The target is an acyl carrier protein from Micromonospora wenchangensis, or possibly one domain of it. The site is a mostly helical surface where hydrophobic side chains sit beside acidic ones, and the binder is a 121-residue nanobody. The structures here are predicted, and every gain or loss in binding comes from a computer's assessment of those structures rather than from measurement.

Target sequence: MRDDDGHLGGHHGARAPSRAADRRGRPMTPAEIAALMREVTEVDEIGVDDDFFHAGGKSWDALSLLVILAERSDVKLSLLDVFHTRTPSRLADLIAHRSVTER

Starting nanobody: QVQLVESGGGSVQAGGSLRLSCAASGVTLASLQVGWFRQAPGKQREFVAAIPRTPSSTYYADSVKGRFTITRDNAKNTMYLQMDSLKPEDTAVYYCNAKNPRRSPDRPDYWGQGTQVTVSS

Numbering runs sequentially along each chain, not by an antibody scheme. All changes are in the nanobody, and each mutant is built on and compared with the best design so far, which I call the template. The starting nanobody cannot be placed on the target with any confidence.

The first mutant is V to I at position 34, in CDR1. One would expect it to bind about as tightly as the template. The change adds just one carbon to a branched hydrophobic side chain, and neither version docks reliably, so there are no contacts to compare. Valine stays.

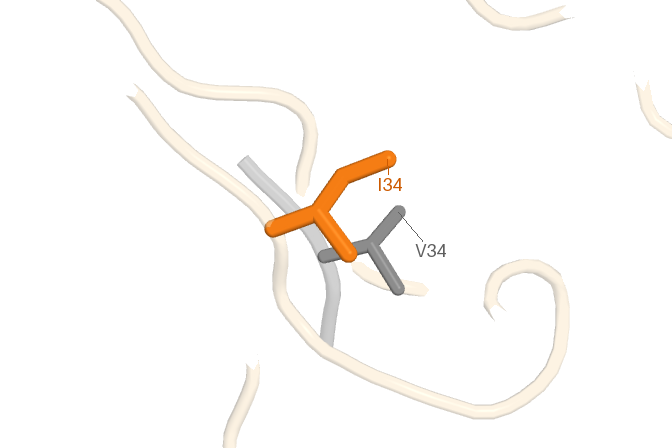
V to I at position 34, with no target residue near enough to draw; in the close-ups, old side chains are gray, new ones orange and target residues blue. In every panel, a dashed line is a polar contact in that particular model; the description keeps to bonds found in a majority of the models.

Next comes A to S at position 50 in CDR2, with K to G at 99, P to A at 101 and R to Y at 103 in CDR3. Taken together, these appear to disfavor binding in the prediction. The set removes positive charge and probably loosens CDR3, but without a dependable complex the cause is unknown.

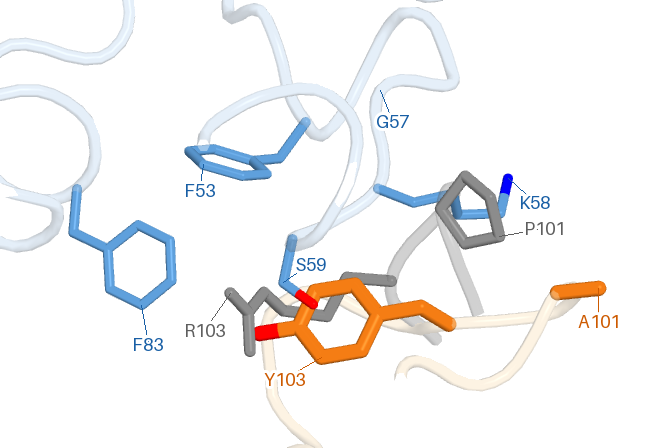
R to Y at 103 and P to A at 101, with the old binder laid onto the new pose, near target F53, K58, S59 and F83.

With P to N at position 101 and R to F at 102, the predicted complex is likely looser than the template's. This part of CDR3 gains an amide and an aromatic ring while losing a charge. Docking remains uncertain, so contacts offer no explanation.

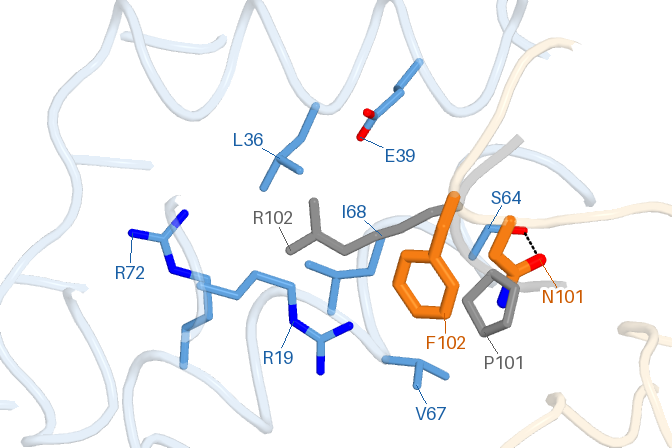
P to N at 101 and R to F at 102, with target L36, E39, S64, V67 and I68.

Under P to I at position 101 and P to Y at 108, the modelled interface becomes weaker. Two rigid CDR3 prolines give way to larger hydrophobic residues, yet no clear binding mode emerges, and the effects of the two cannot be separated.

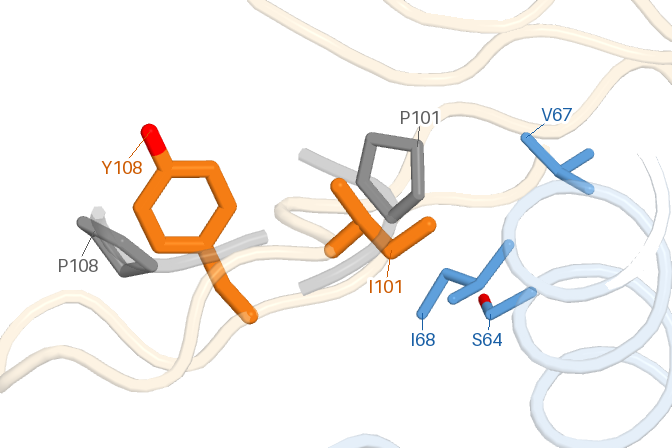
P to I at 101 and P to Y at 108, with target S64, V67 and I68.

The form with Y to P at position 59 in CDR2 and R to N at 102 in CDR3 is predicted to perform worse than the template. It gives up an aromatic ring and a positive charge, again without a trustworthy placement to interpret. The starting sequence remains the template.

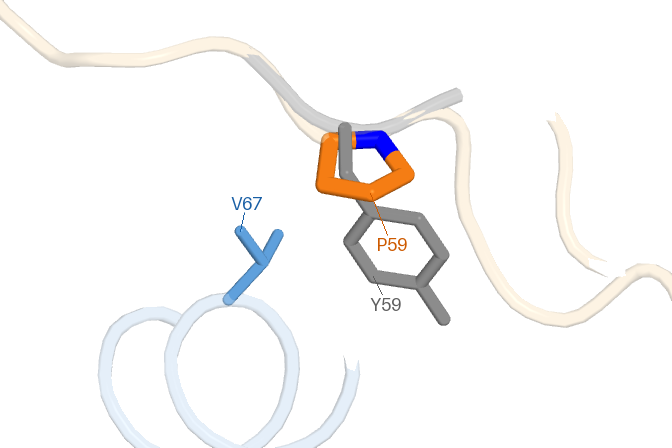
Y to P at 59, with the old binder laid onto the new pose, beside target V67.

Now take P to L at position 52 in CDR2, with K to R at 99 and P to I at 101 in CDR3. One would expect this mutant to bind more tightly than the template, and it docks convincingly. The binder's L52 rests against target V67, while its I101 covers target S64, V67 and I68. Its R99 lies against target W60, forms a salt bridge with D61 and hydrogen-bonds to the V40 backbone.

The chemistry makes sense: aliphatic side chains cover a greasy helix face, and arginine's flat, charged tip can engage an aromatic ring and a carboxylate at once. Still, no single change can claim the credit, and I101 has already appeared in a losing mutant. All three are carried forward.

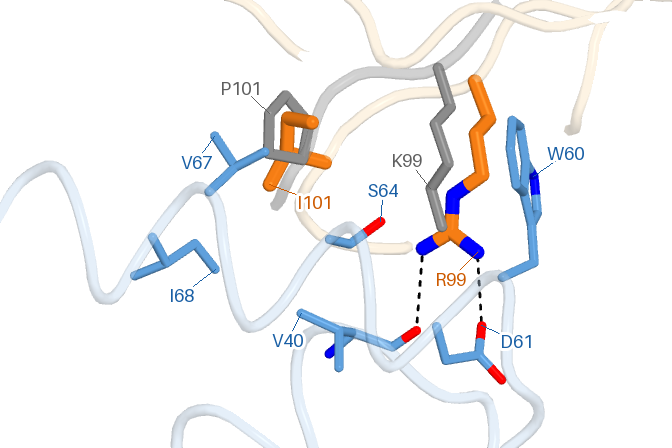
P to I at 101 and K to R at 99, with target V40, W60, D61, S64, V67 and I68.

Combining Q to W at position 33 in CDR1 with R to Q at 99 appears to disfavor binding strongly in the model, and the defined complex is lost. In the template, the binder's Q33 nestles against target W60, L63 and S64, hydrogen-bonding to the backbone of W60 and S64 and to the serine side chain. Tryptophan probably cannot reproduce that fit, and a neutral glutamine at 99 cannot make the salt bridge to target D61.

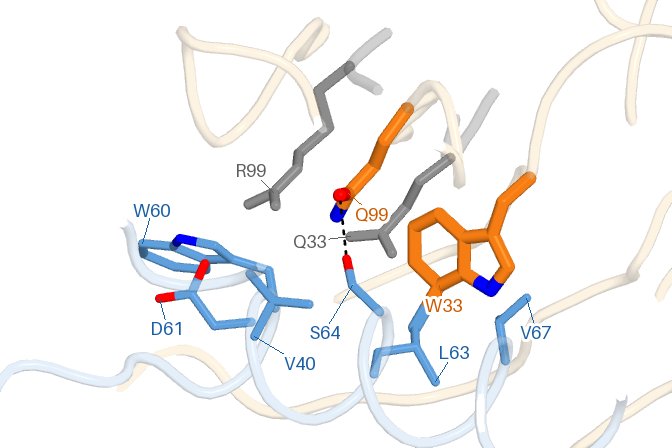
Q to W at 33 and R to Q at 99, with target V40, W60, D61, L63 and S64.

With R to P at position 53 in CDR2 and P to G at 105 in CDR3, the predicted complex is likely tighter than the template's. Proline keeps the arginine's contact with target V67 but gives up its salt bridge to target E71, which now pairs with the binder's R102. The new glycine just grazes target E42. Perhaps a stiffer CDR2 and a freer CDR3 suit this arrangement. This becomes the template.

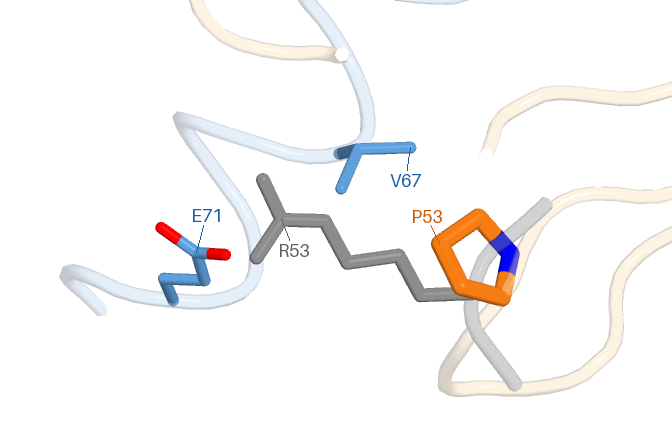
R to P at 53, with target V67 and E71.

Under V to I at position 34 and R to L at 102, the interface is expected to weaken. Position 34 only brushes target W60 either way. The binder's R102, although close to the like-charged target R72, bridges to target E39 and E71 and leans on I68, whereas leucine scarcely reaches E39. A hydrogen bond from binder N97 to target W60 also disappears. The lost salt bridges are the likeliest cause.

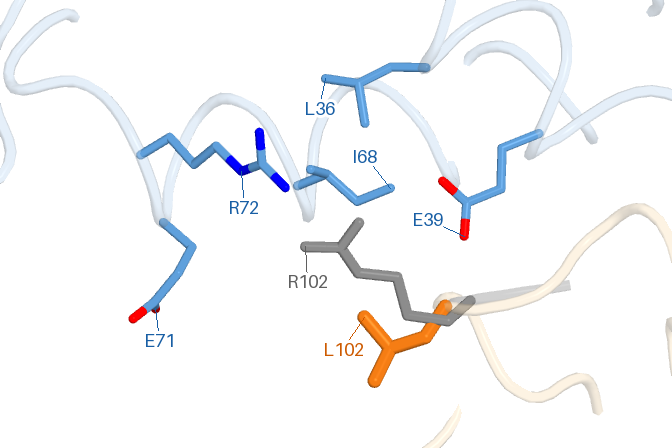
R to L at 102, with target L36, E39, I68, E71 and R72.

The form carrying Y to R at position 59 and R to T at 102 is predicted to perform far worse than the template, with no reliable docking. The binder's Y59 normally lies across target L63, L66 and L79, a leucine patch that presumably suits a ring better than a charge. Threonine at 102 also cannot replace the salt bridges to target E39 and E71.

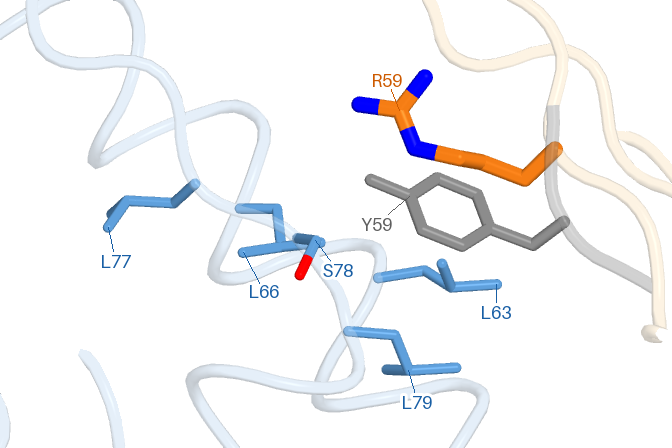
Y to R at 59, with target L63, L66, L77, S78 and L79.

For Q to M at position 33 with R to T at 99, one would expect much weaker binding than the template's, and the placement becomes uncertain. Methionine is near glutamine in size but lacks its hydrogen-bonding amide. Threonine is short and neutral, a poor substitute for an arginine that reaches target W60, D61 and S64. Either loss could be responsible.

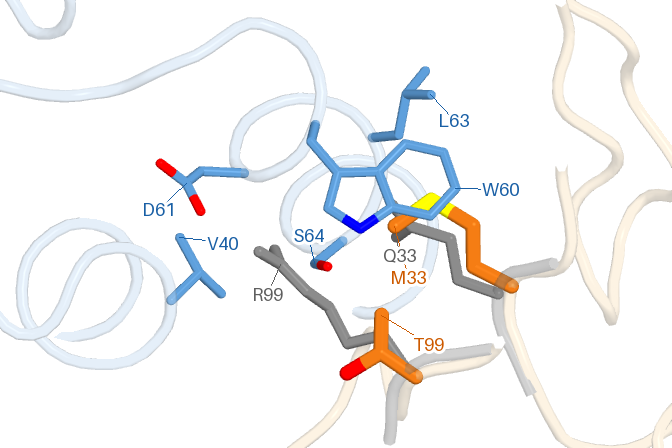
Q to M at 33 and R to T at 99, with the mutant laid onto the earlier pose, near target W60, D61, L63 and S64.

Another mutant has Q to P at position 33, I to K at 101 and D to I at 109. Together these appear to disfavor predicted binding heavily, leaving no credible complex. Proline removes the amide that holds target W60 and S64, and lysine puts a charge where isoleucine covers target V67 and I68. The binder's D109, in CDR3, only skims target W60, making it a less obvious suspect.

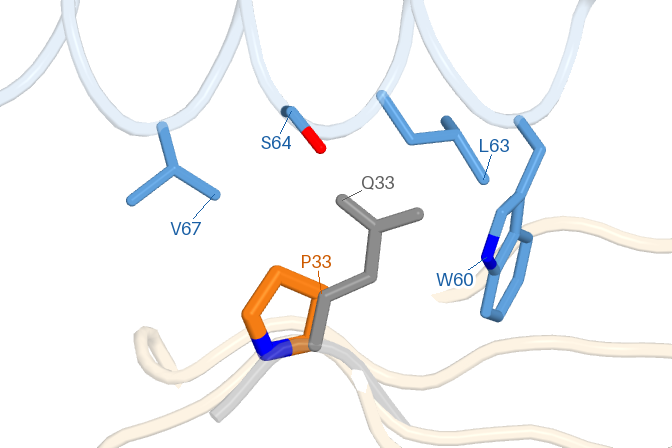
Q to P at 33, with the mutant laid onto the earlier pose, near target W60, L63, S64 and V67.

With D to R at position 106 alone, in CDR3, the computed complex is likely tighter than the template's. The aspartate has no lasting target contact, while the arginine lies along target E42 and forms a salt bridge with target D44. Reversing the charge plausibly suits this acidic stretch, although the binder also shifts, so the gain may not be purely local. The change is kept.

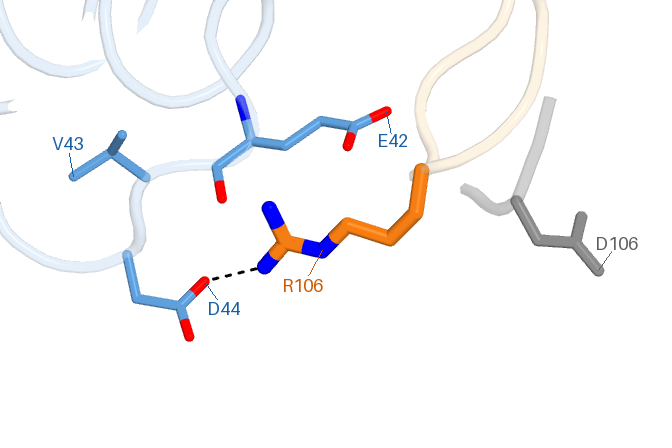
D to R at 106, with the old binder laid onto the new pose, near target E42, V43 and D44.

Under L to I at position 52, P to R at 53, R to I at 99 and D to R at 109, the predicted interface becomes much weaker and loses its defined geometry. The CDR2 changes reshape the side chains covering target L63 and V67. Isoleucine at 99 cannot pair with target D61 or hydrogen-bond to S64, and the new arginine at 109 does not rescue the combination.

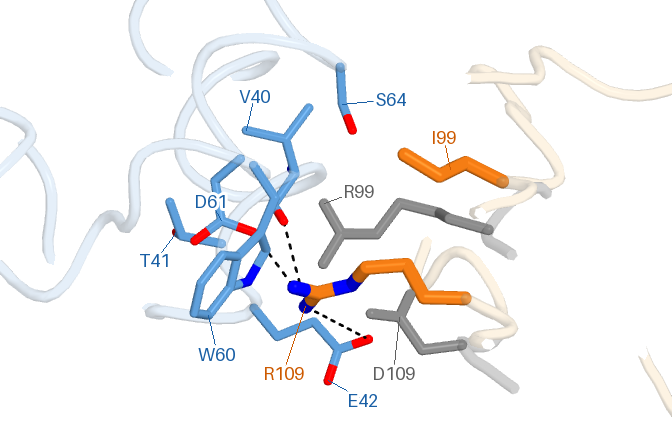
D to R at 109 and R to I at 99, with target V40, E42, W60, D61 and S64.

The form with R to I at position 99 and G to N at 105 is predicted to perform far worse than the template, and it too fails to dock dependably. The binder's G105 makes only glancing contact with target E42, so the lost arginine interactions with target W60, D61 and S64 look more important. A need for glycine's flexibility cannot be excluded, though.

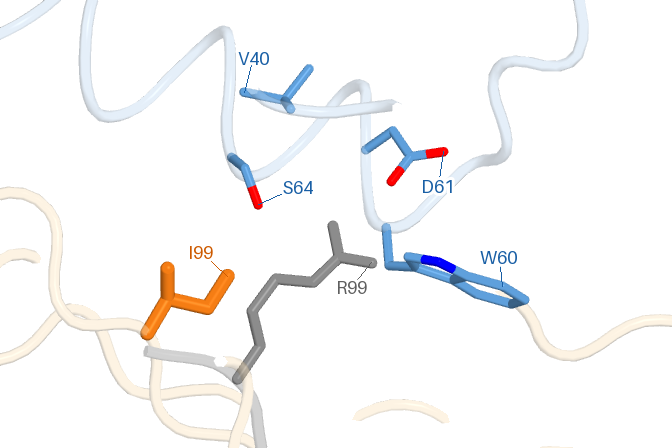
R to I at 99, with target V40, W60, D61 and S64.

For T to N at position 54, R to L at 102, S to G at 104 and R to G at 106, one would expect weaker binding than the template's. The binder still docks but shifts. Position 54, in CDR2, loses a faint contact with target V67, and 104 stays marginal beside target E39. The probable cost is removing the arginines, which breaks salt bridges from 102 to target E71 and from 106 to target D44.

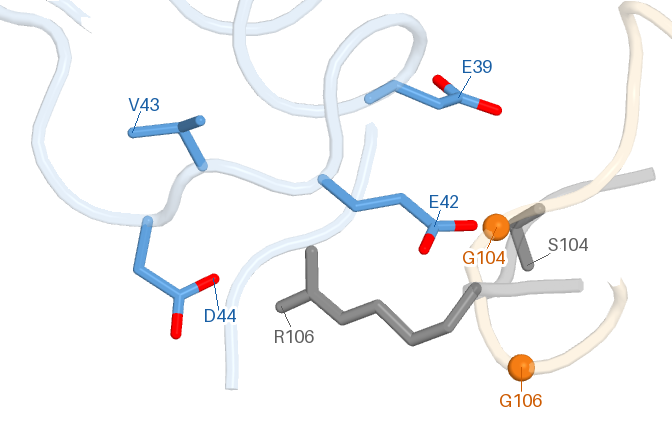
R to G at 106 and S to G at 104, with target E39, E42, V43 and D44.

Taken together, L to Y at position 32 in CDR1 and S to D at 56 in CDR2 appear to favor binding in the model. Neither position contacts the target consistently, before or after, so direct contacts do not explain the gain. The binder's R107 does acquire a salt bridge to target E39, which may reflect an indirect adjustment. Both changes join the template.

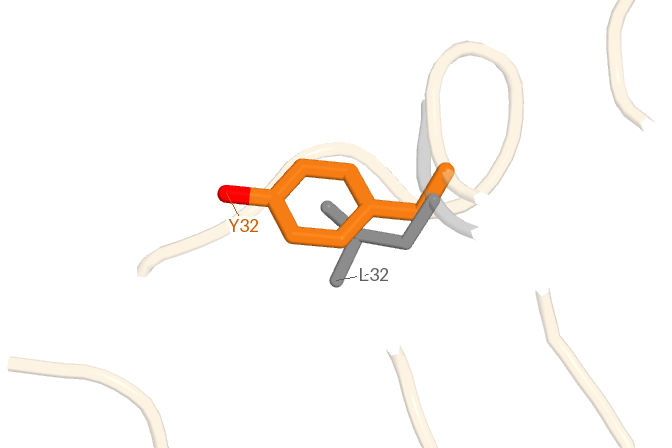
L to Y at 32, with no target residue near enough to draw.

With V to I at position 34, P to T at 55, N to L at 100 and P to A at 108, the predicted complex is likely tighter than the template's. Position 34 still only brushes target W60, position 55 loses a slight contact with target A70, and 100 and 108 have no steady partners.

The larger differences lie elsewhere. The binder's I101 gains contact with target I68, and both its G105 backbone and its R107 hydrogen-bond to the target V40 backbone, while R107 releases target E39. CDR3 may simply be settling better, but no individual change can be credited. All four are kept.

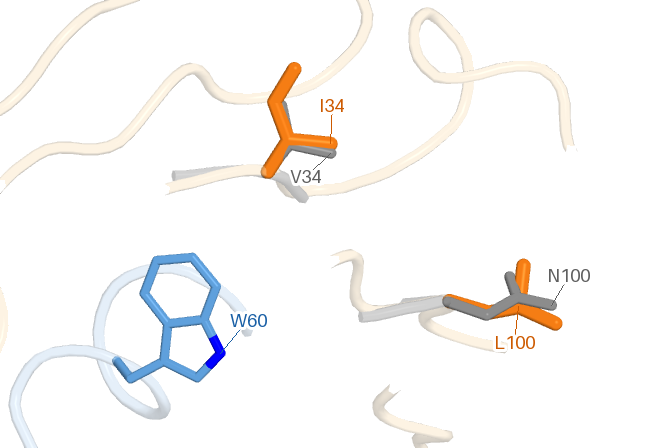
V to I at 34 and N to L at 100, with target W60.

That last mutant is the best overall, with a confidently modelled interface and far better predicted binding than the starting nanobody.

Final nanobody: QVQLVESGGGSVQAGGSLRLSCAASGVTLASYQIGWFRQAPGKQREFVAAILPTTDSTYYADSVKGRFTITRDNAKNTMYLQMDSLKPEDTAVYYCNARLIRRSGRRADYWGQGTQVTVSS

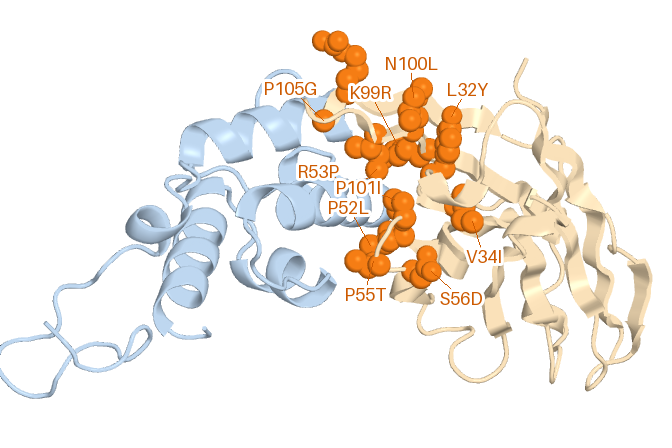
The whole final complex, with the target pale blue, the binder pale orange and side chains that differ from the start shown as orange spheres.

What the predictions favor, first, is a close fit around target W60 and its neighbors. The binder's framework residues F37 and F47, along with A50 and N97, gather around that ring. Glutamine at 33 hydrogen-bonds to the helix there, and arginine at 99 engages target W60, D61 and S64. Every mutant replacing Q33 or R99 in a docked template fares far worse, although each also carries other changes.

The target's hydrophobic face calls for nonpolar cover: leucine at 52 on target L63 and V67, proline at 53 on V67, tyrosine at 59 on L63 and L79, and isoleucine at 101 on V67 and I68. Its acidic edge favors arginines in CDR3. In the final model, the binder's R107 pairs with target E42 and D61 and joins G105 in holding the V40 backbone. Arginines at 102 and 106 are also worth keeping, though their salt bridges show up in earlier templates rather than among the final model's main contacts.

The predictions argue against losing the amide at 33, stripping those arginines, or putting charged side chains at 59 and 101, where the target offers mostly hydrophobic surface.